Engineer: The target is a DUF3846 domain-containing protein, with the sequence: MKVIKLSTDGTVEQLTIDDEHKLTGLQQLVGGDVQSIALTEKVDLVMHEEAKFIRGHKANPVAGRLLRHFDIPLLPGDYIAGDTVLVGVDGPDWISVPDSTAGTIEFLGFQITQKDDA

The starting nanobody is: QVQLQESGGGLVQAGGSLRLSCAASGGTRPFLGMGWFRQAPGKEREFVAASISFYGRTYYADSVRGRFTISRDNAKNTVYLEMNSLKPEDTAVYYCAAAFRVSISDPSLENADFWGQGTQVTVSS

Modelled complex:
């Protein structure tokens, strides 16, 4: 399953996780138990469910920029914290992120690196 | 296929307490929102409480605030409703709702993707 990791240092990596262990793969990438929000009807943003409560946590600037691009409203003072992962959706299931997602990220001015495995 | 199963309903005297549970099964994608609605005979379904998995946020209808507590266990895909200081007006069928998408700034589960069958709560005077 192809995904895009957005790190708090601003790096963006396209990588693959095991289709048979999707949740475990996402948990490893974000560093704990996960929560998600929809960016579009086809793409979720996956993040650590308690990232704001971790000592030394950092805001995620790439995730924040994507939320603004897609007009995802948050309450005043809200932000996305920690490393996050973009993943595609098909009803109740996560699937490979759509190819158009990489195009959107590049349009916003971020460079995407490729990783052979996750 | 995703299914929601409520439990914990029943008959209780006014002033009493009940705890409802709703377990979700099927699928691999966690819900952003889980919550509770209720419908009394002859009335429209009304919102009771929601738990939004955006840093542990909860929302309550004014009629239950301070008496009901919603919580969830994301590892079990389960939401709970602790109902205290129950009144006869709380008598209704309580429905569990779950959604993959919810507006974080204006969270509504009225268009939730999945609904349970309901559990009856009856509060006698």

Analyst: All structures and outcomes here are computed predictions, with no experiment behind them.

Engineer: What does P30→R do in the binder's CDR1?

Analyst: It is predicted to be strongly beneficial, and this mutant becomes the incumbent. Arginine lies against target W94, as proline did, while binder T28 gains hydrogen bonds to target D93 and W94. Removing proline's rigid ring may let the loop settle better.

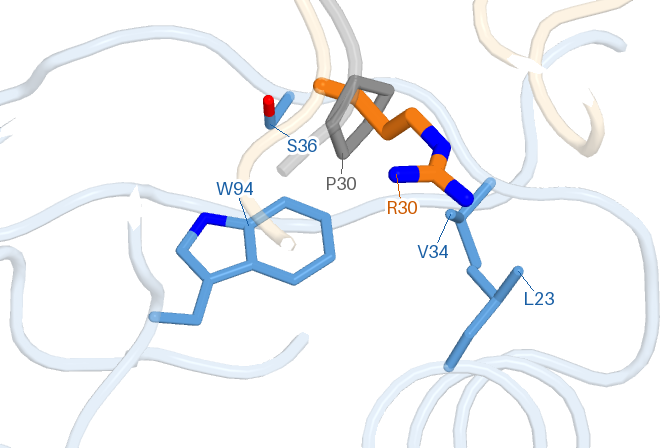
P30→R, with the old side chain gray, the new one orange, and target residues including S36 and W94 blue. In every panel, a dashed line is a polar contact in that particular model; the text follows the consensus of the predictions, so the two can differ.

Engineer: How about R29→H + F54→N, in CDR1 and CDR2?

Analyst: The pair is predicted to be strongly deleterious, and no reliable complex emerges. Binder R29 had a salt bridge to target D44 and lay against V89 and P92 through W94; binder F54 met target L74, D78 and I80. Either loss could be responsible.

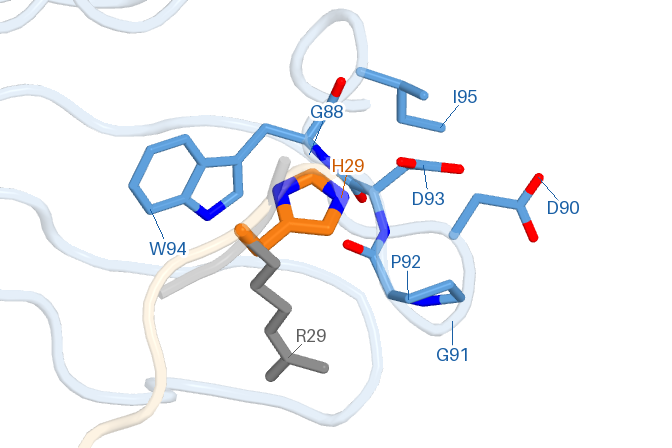
R29→H, overlaid on the incumbent's pose, near target P92, D93 and W94.

Engineer: And R29→Y alone?

Analyst: This is also predicted to be severely deleterious, leaving the binder's placement uncertain. Tyrosine offers bulk but no positive charge for target D44, which suggests that arginine's charge and reach matter here.

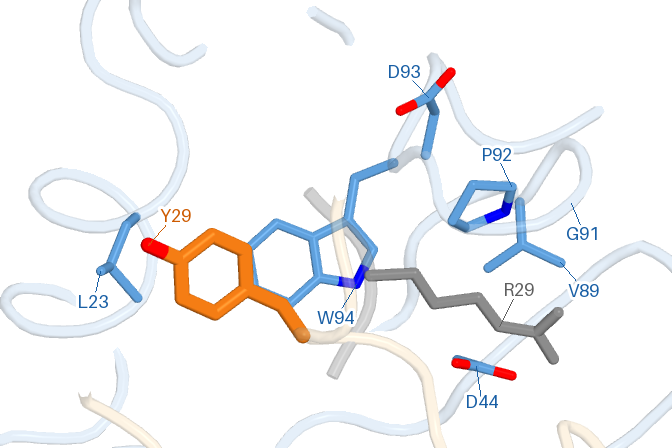
R29→Y beside target D44, V89 and W94.

Engineer: What about L32→F + S105→Y, in CDR1 and CDR3?

Analyst: Together they are predicted to be beneficial, and both are carried forward. Phenylalanine keeps leucine's contact with target I37. Where serine touched target P73, tyrosine rests against L74, L75 and D78, hydrogen bonding to D78 and the L75 backbone, although binder I104 loses target L74. This mutant cannot apportion the credit.

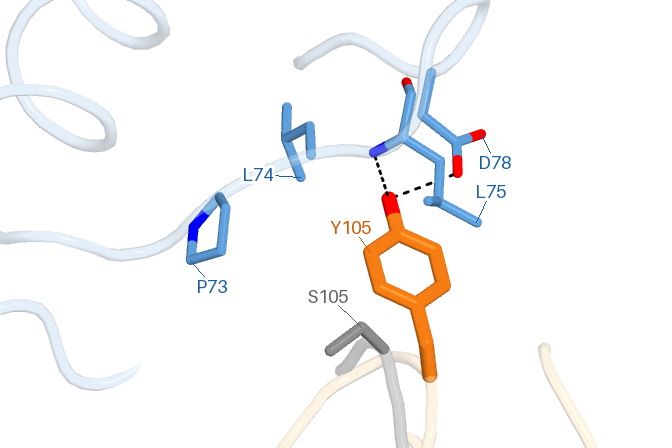
S105→Y with target P73, L74, L75 and D78.

Engineer: How does F100→S in CDR3 fare?

Analyst: It is predicted to be strongly deleterious. The phenyl ring sat against target P92, whereas serine only grazes target A38. Aromatic rings pair well with proline, so the lost nonpolar contact probably explains the drop.

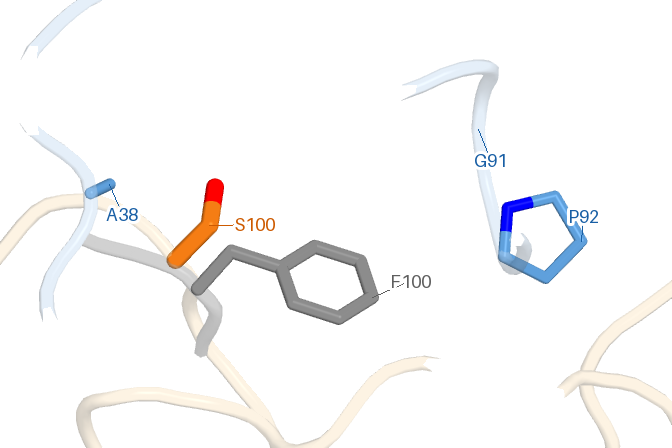
F100→S near target A38, G91 and P92.

Engineer: What happens with R29→E + Y55→W, in CDR1 and CDR2?

Analyst: The prediction is strongly deleterious, with no trustworthy binding arrangement. Glutamate would bring a negative charge toward target D44, and tryptophan might disturb tyrosine's fit against target Q35, K52 and A81. Their effects cannot be separated.

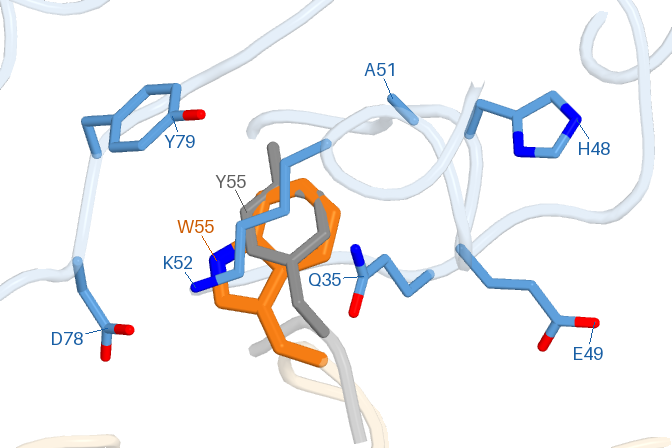
Y55→W among target Q35, E49 and K52.

Engineer: And R30→N + Y55→M, in the same loops?

Analyst: That combination is predicted to be highly deleterious. Asparagine still touches target W94 but lacks the hydrogen bond that arginine's backbone made to target S36. Methionine retains target K52 while losing the bonds to Q35 and A81. Both edits may contribute.

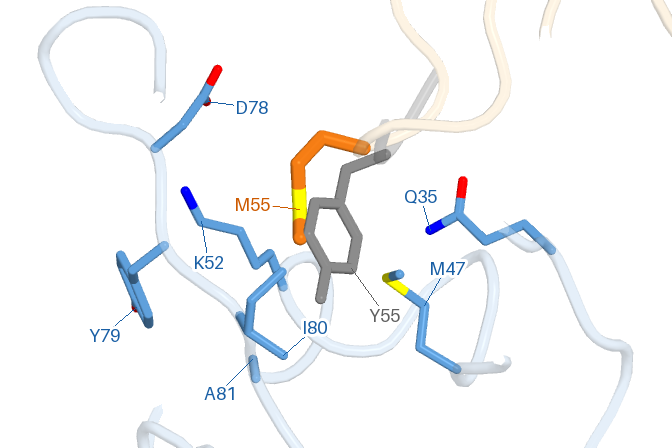
Y55→M with target Q35, K52 and A81.

Engineer: What does Y55→F do by itself?

Analyst: Removing the hydroxyl is predicted to be strongly deleterious. The ring leaves target Q35, K52 and A81 for L74 and D78, and binder Y105 loses its hydrogen bonds. New contacts elsewhere do not compensate. The hydroxyl's bond to the target A81 backbone probably holds the ring in place.

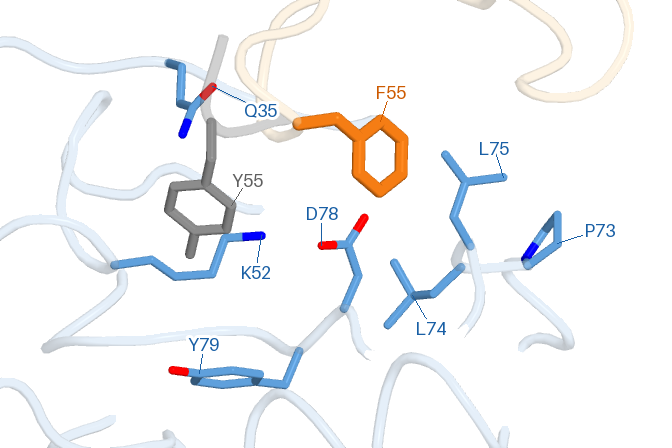
Y55→F amid target Q35, K52, L74 and D78.

Engineer: How about F32→Y in CDR1?

Analyst: It is predicted to be deleterious, so phenylalanine stays. Both rings meet target I37, leaving no clear local explanation. Farther away, binder Y105 loses its contact with target L74 and its bonds to L75 and D78, so the cost may be indirect.

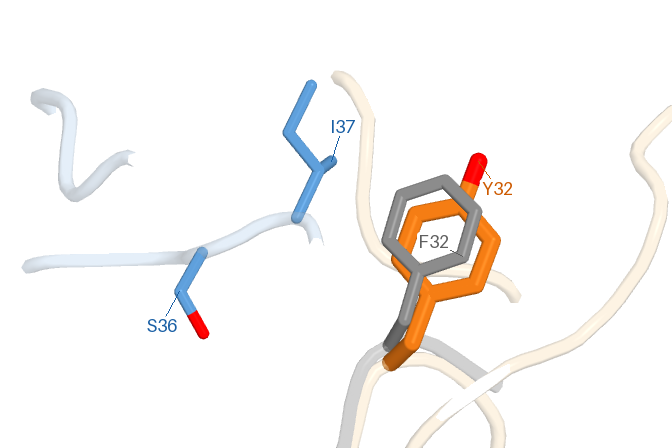
F32→Y beside target S36 and I37.

Engineer: And F54→W in CDR2?

Analyst: This edit is predicted to be beneficial and joins the incumbent. Tryptophan preserves the backbone hydrogen bond to target Q35 and the contacts with L74, D78 and I80. Its larger ring also reaches target M47, and its NH can donate the new hydrogen bond to D78. These gains apparently outweigh binder R57 losing its salt bridge to that aspartate.

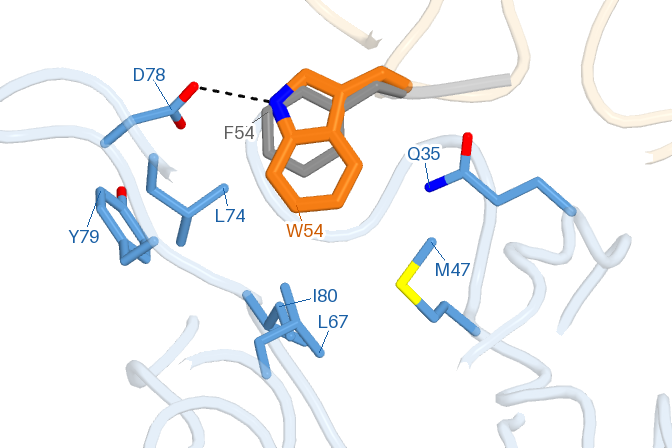
F54→W among target M47, L74, D78 and I80.

Engineer: What follows from Y105→F in CDR3?

Analyst: The change is predicted to be deleterious. Phenylalanine still covers target L74 and L75 and adds P73, but the hydrogen bonds to L75 and D78 disappear. Binder I104 also loses target I37. Tyrosine's hydroxyl seems to supply something the ring alone cannot.

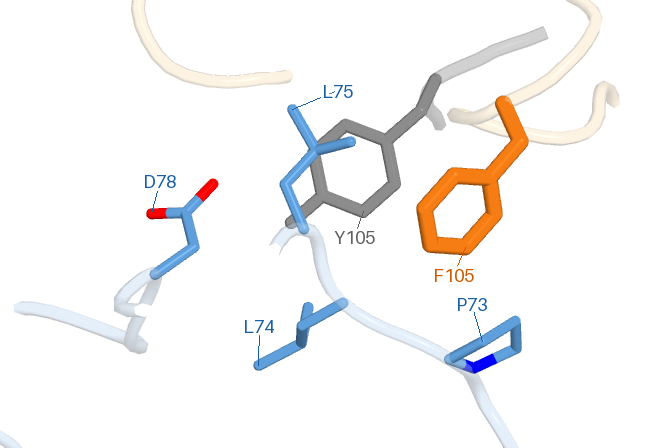
Y105→F alongside target P73, L74, L75 and D78.

Engineer: What does F100→S do now that the binder carries W54?

Analyst: Again it is predicted to be strongly deleterious. Serine gives up target P92 and merely brushes A38, while binder Y55, R101 and I104 each lose an interaction. The tryptophan evidently does not make this CDR3 ring dispensable.

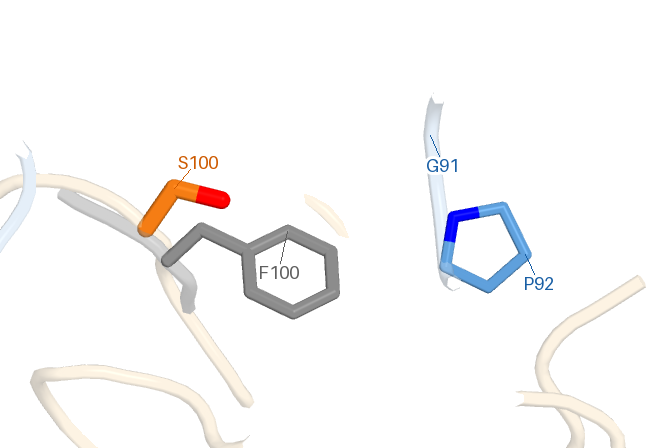
F100→S next to target G91 and P92.

Engineer: And F32→L, restoring the starting CDR1 residue?

Analyst: The reversal is predicted to be highly deleterious. Leucine still touches target I37, but binder W54 trades its packing against target M47 and D78 for I37, and binder Y55 no longer lies against target Q35. This isolates a contribution from phenylalanine in the incumbent, perhaps as a support for CDR2.

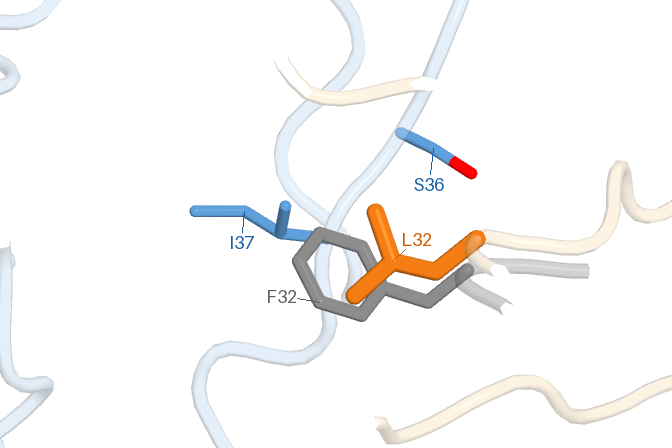
F32→L beside target S36 and I37.

Engineer: How does W54→H in CDR2 compare?

Analyst: Histidine is predicted to be strongly deleterious. The hydrogen bonds to target Q35 and D78 survive, as do contacts with M47 and I80, but the ring now meets I37 instead of resting on L74 and D78. Hydrogen bonding appears insufficient without a broad hydrophobic face.

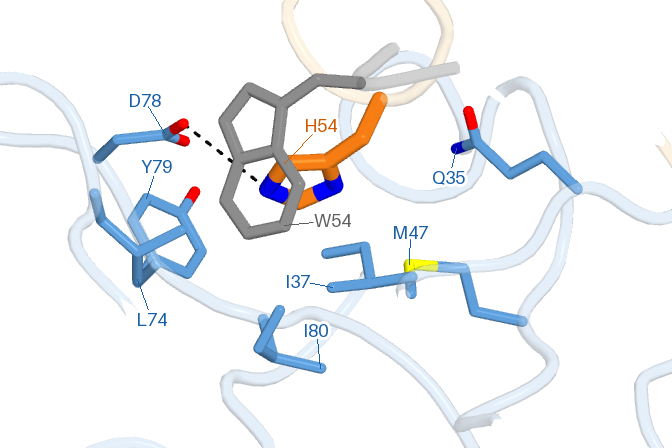
W54→H with target I37, M47, L74, D78 and I80.

Engineer: What about T28→I + R101→W, in CDR1 and CDR3?

Analyst: They are predicted to be severely deleterious, and the binder cannot be placed with confidence. Binder T28 touched target K22 and hydrogen bonded to P92, D93 and W94; binder R101 met target A38 and bonded to the T40 backbone. More hydrophobic replacements could disrupt either site, and neither edit is isolated.

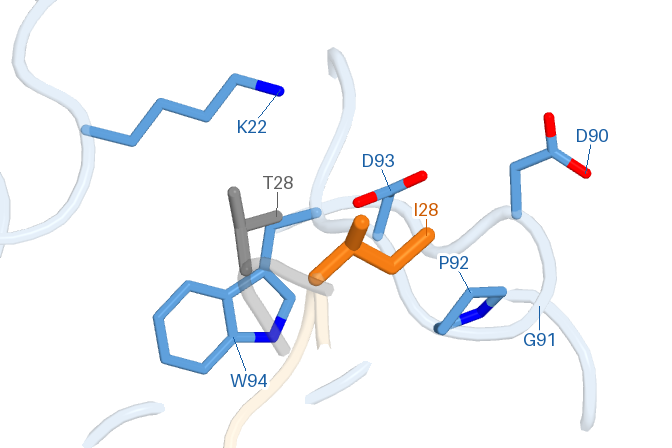
T28→I, overlaid on the incumbent's pose, near target K22, D93 and W94.

Engineer: And G27→R in CDR1?

Analyst: It is predicted to be strongly deleterious. Glycine hardly contacts target P92 and D93, and arginine only skims D93, yet neighbouring binder T28 loses its hydrogen bonds to both. Glycine may permit a backbone shape that those bonds require.

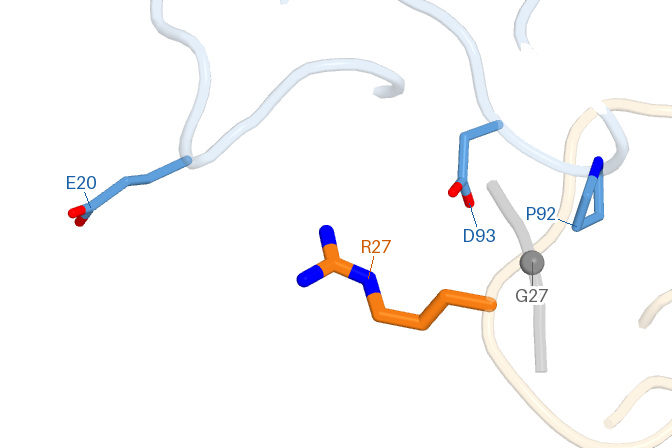
G27→R near target E20, P92 and D93.

Engineer: Which design is best overall?

Analyst: The one carrying P30→R + L32→F + F54→W + S105→Y. Together these edits are predicted to be strongly beneficial relative to the start, with a confidently modelled interface. Its sequence is: QVQLQESGGGLVQAGGSLRLSCAASGGTRRFFGMGWFRQAPGKEREFVAASISWYGRTYYADSVRGRFTISRDNAKNTVYLEMNSLKPEDTAVYYCAAAFRVSIYDPSLENADFWGQGTQVTVSS

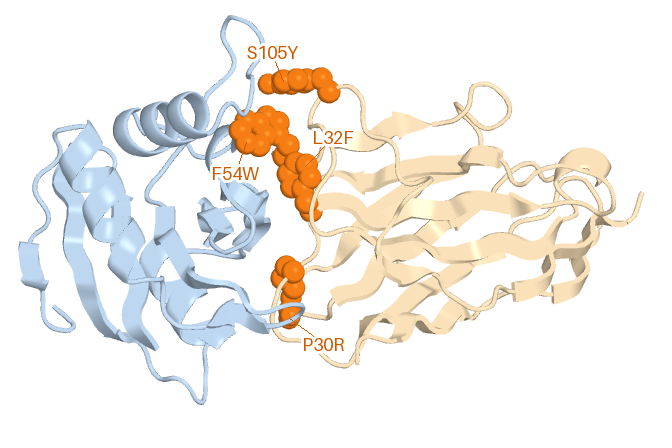
The final complex, with the target pale blue, the binder pale orange and side chains that differ from the start as orange spheres.

Engineer: So what does this target want from a binder?

Analyst: Around target P92 through W94, the predictions favor binder glycine at 27, hydrogen bonding from T28, arginine at 29 reaching target D44, arginine over proline at 30, and phenylalanine at 100. Around target L74 and D78, they favor large aromatics that also donate hydrogen bonds, namely binder W54 and Y105. Binder Y55 supplies a hydroxyl for the target A81 backbone, while binder F32 suits target I37 better than leucine or tyrosine does.

The predictions argue against replacing binder R29, adding bulk at 27, shrinking the interface aromatics, or stripping the hydroxyl from binder Y55 or Y105.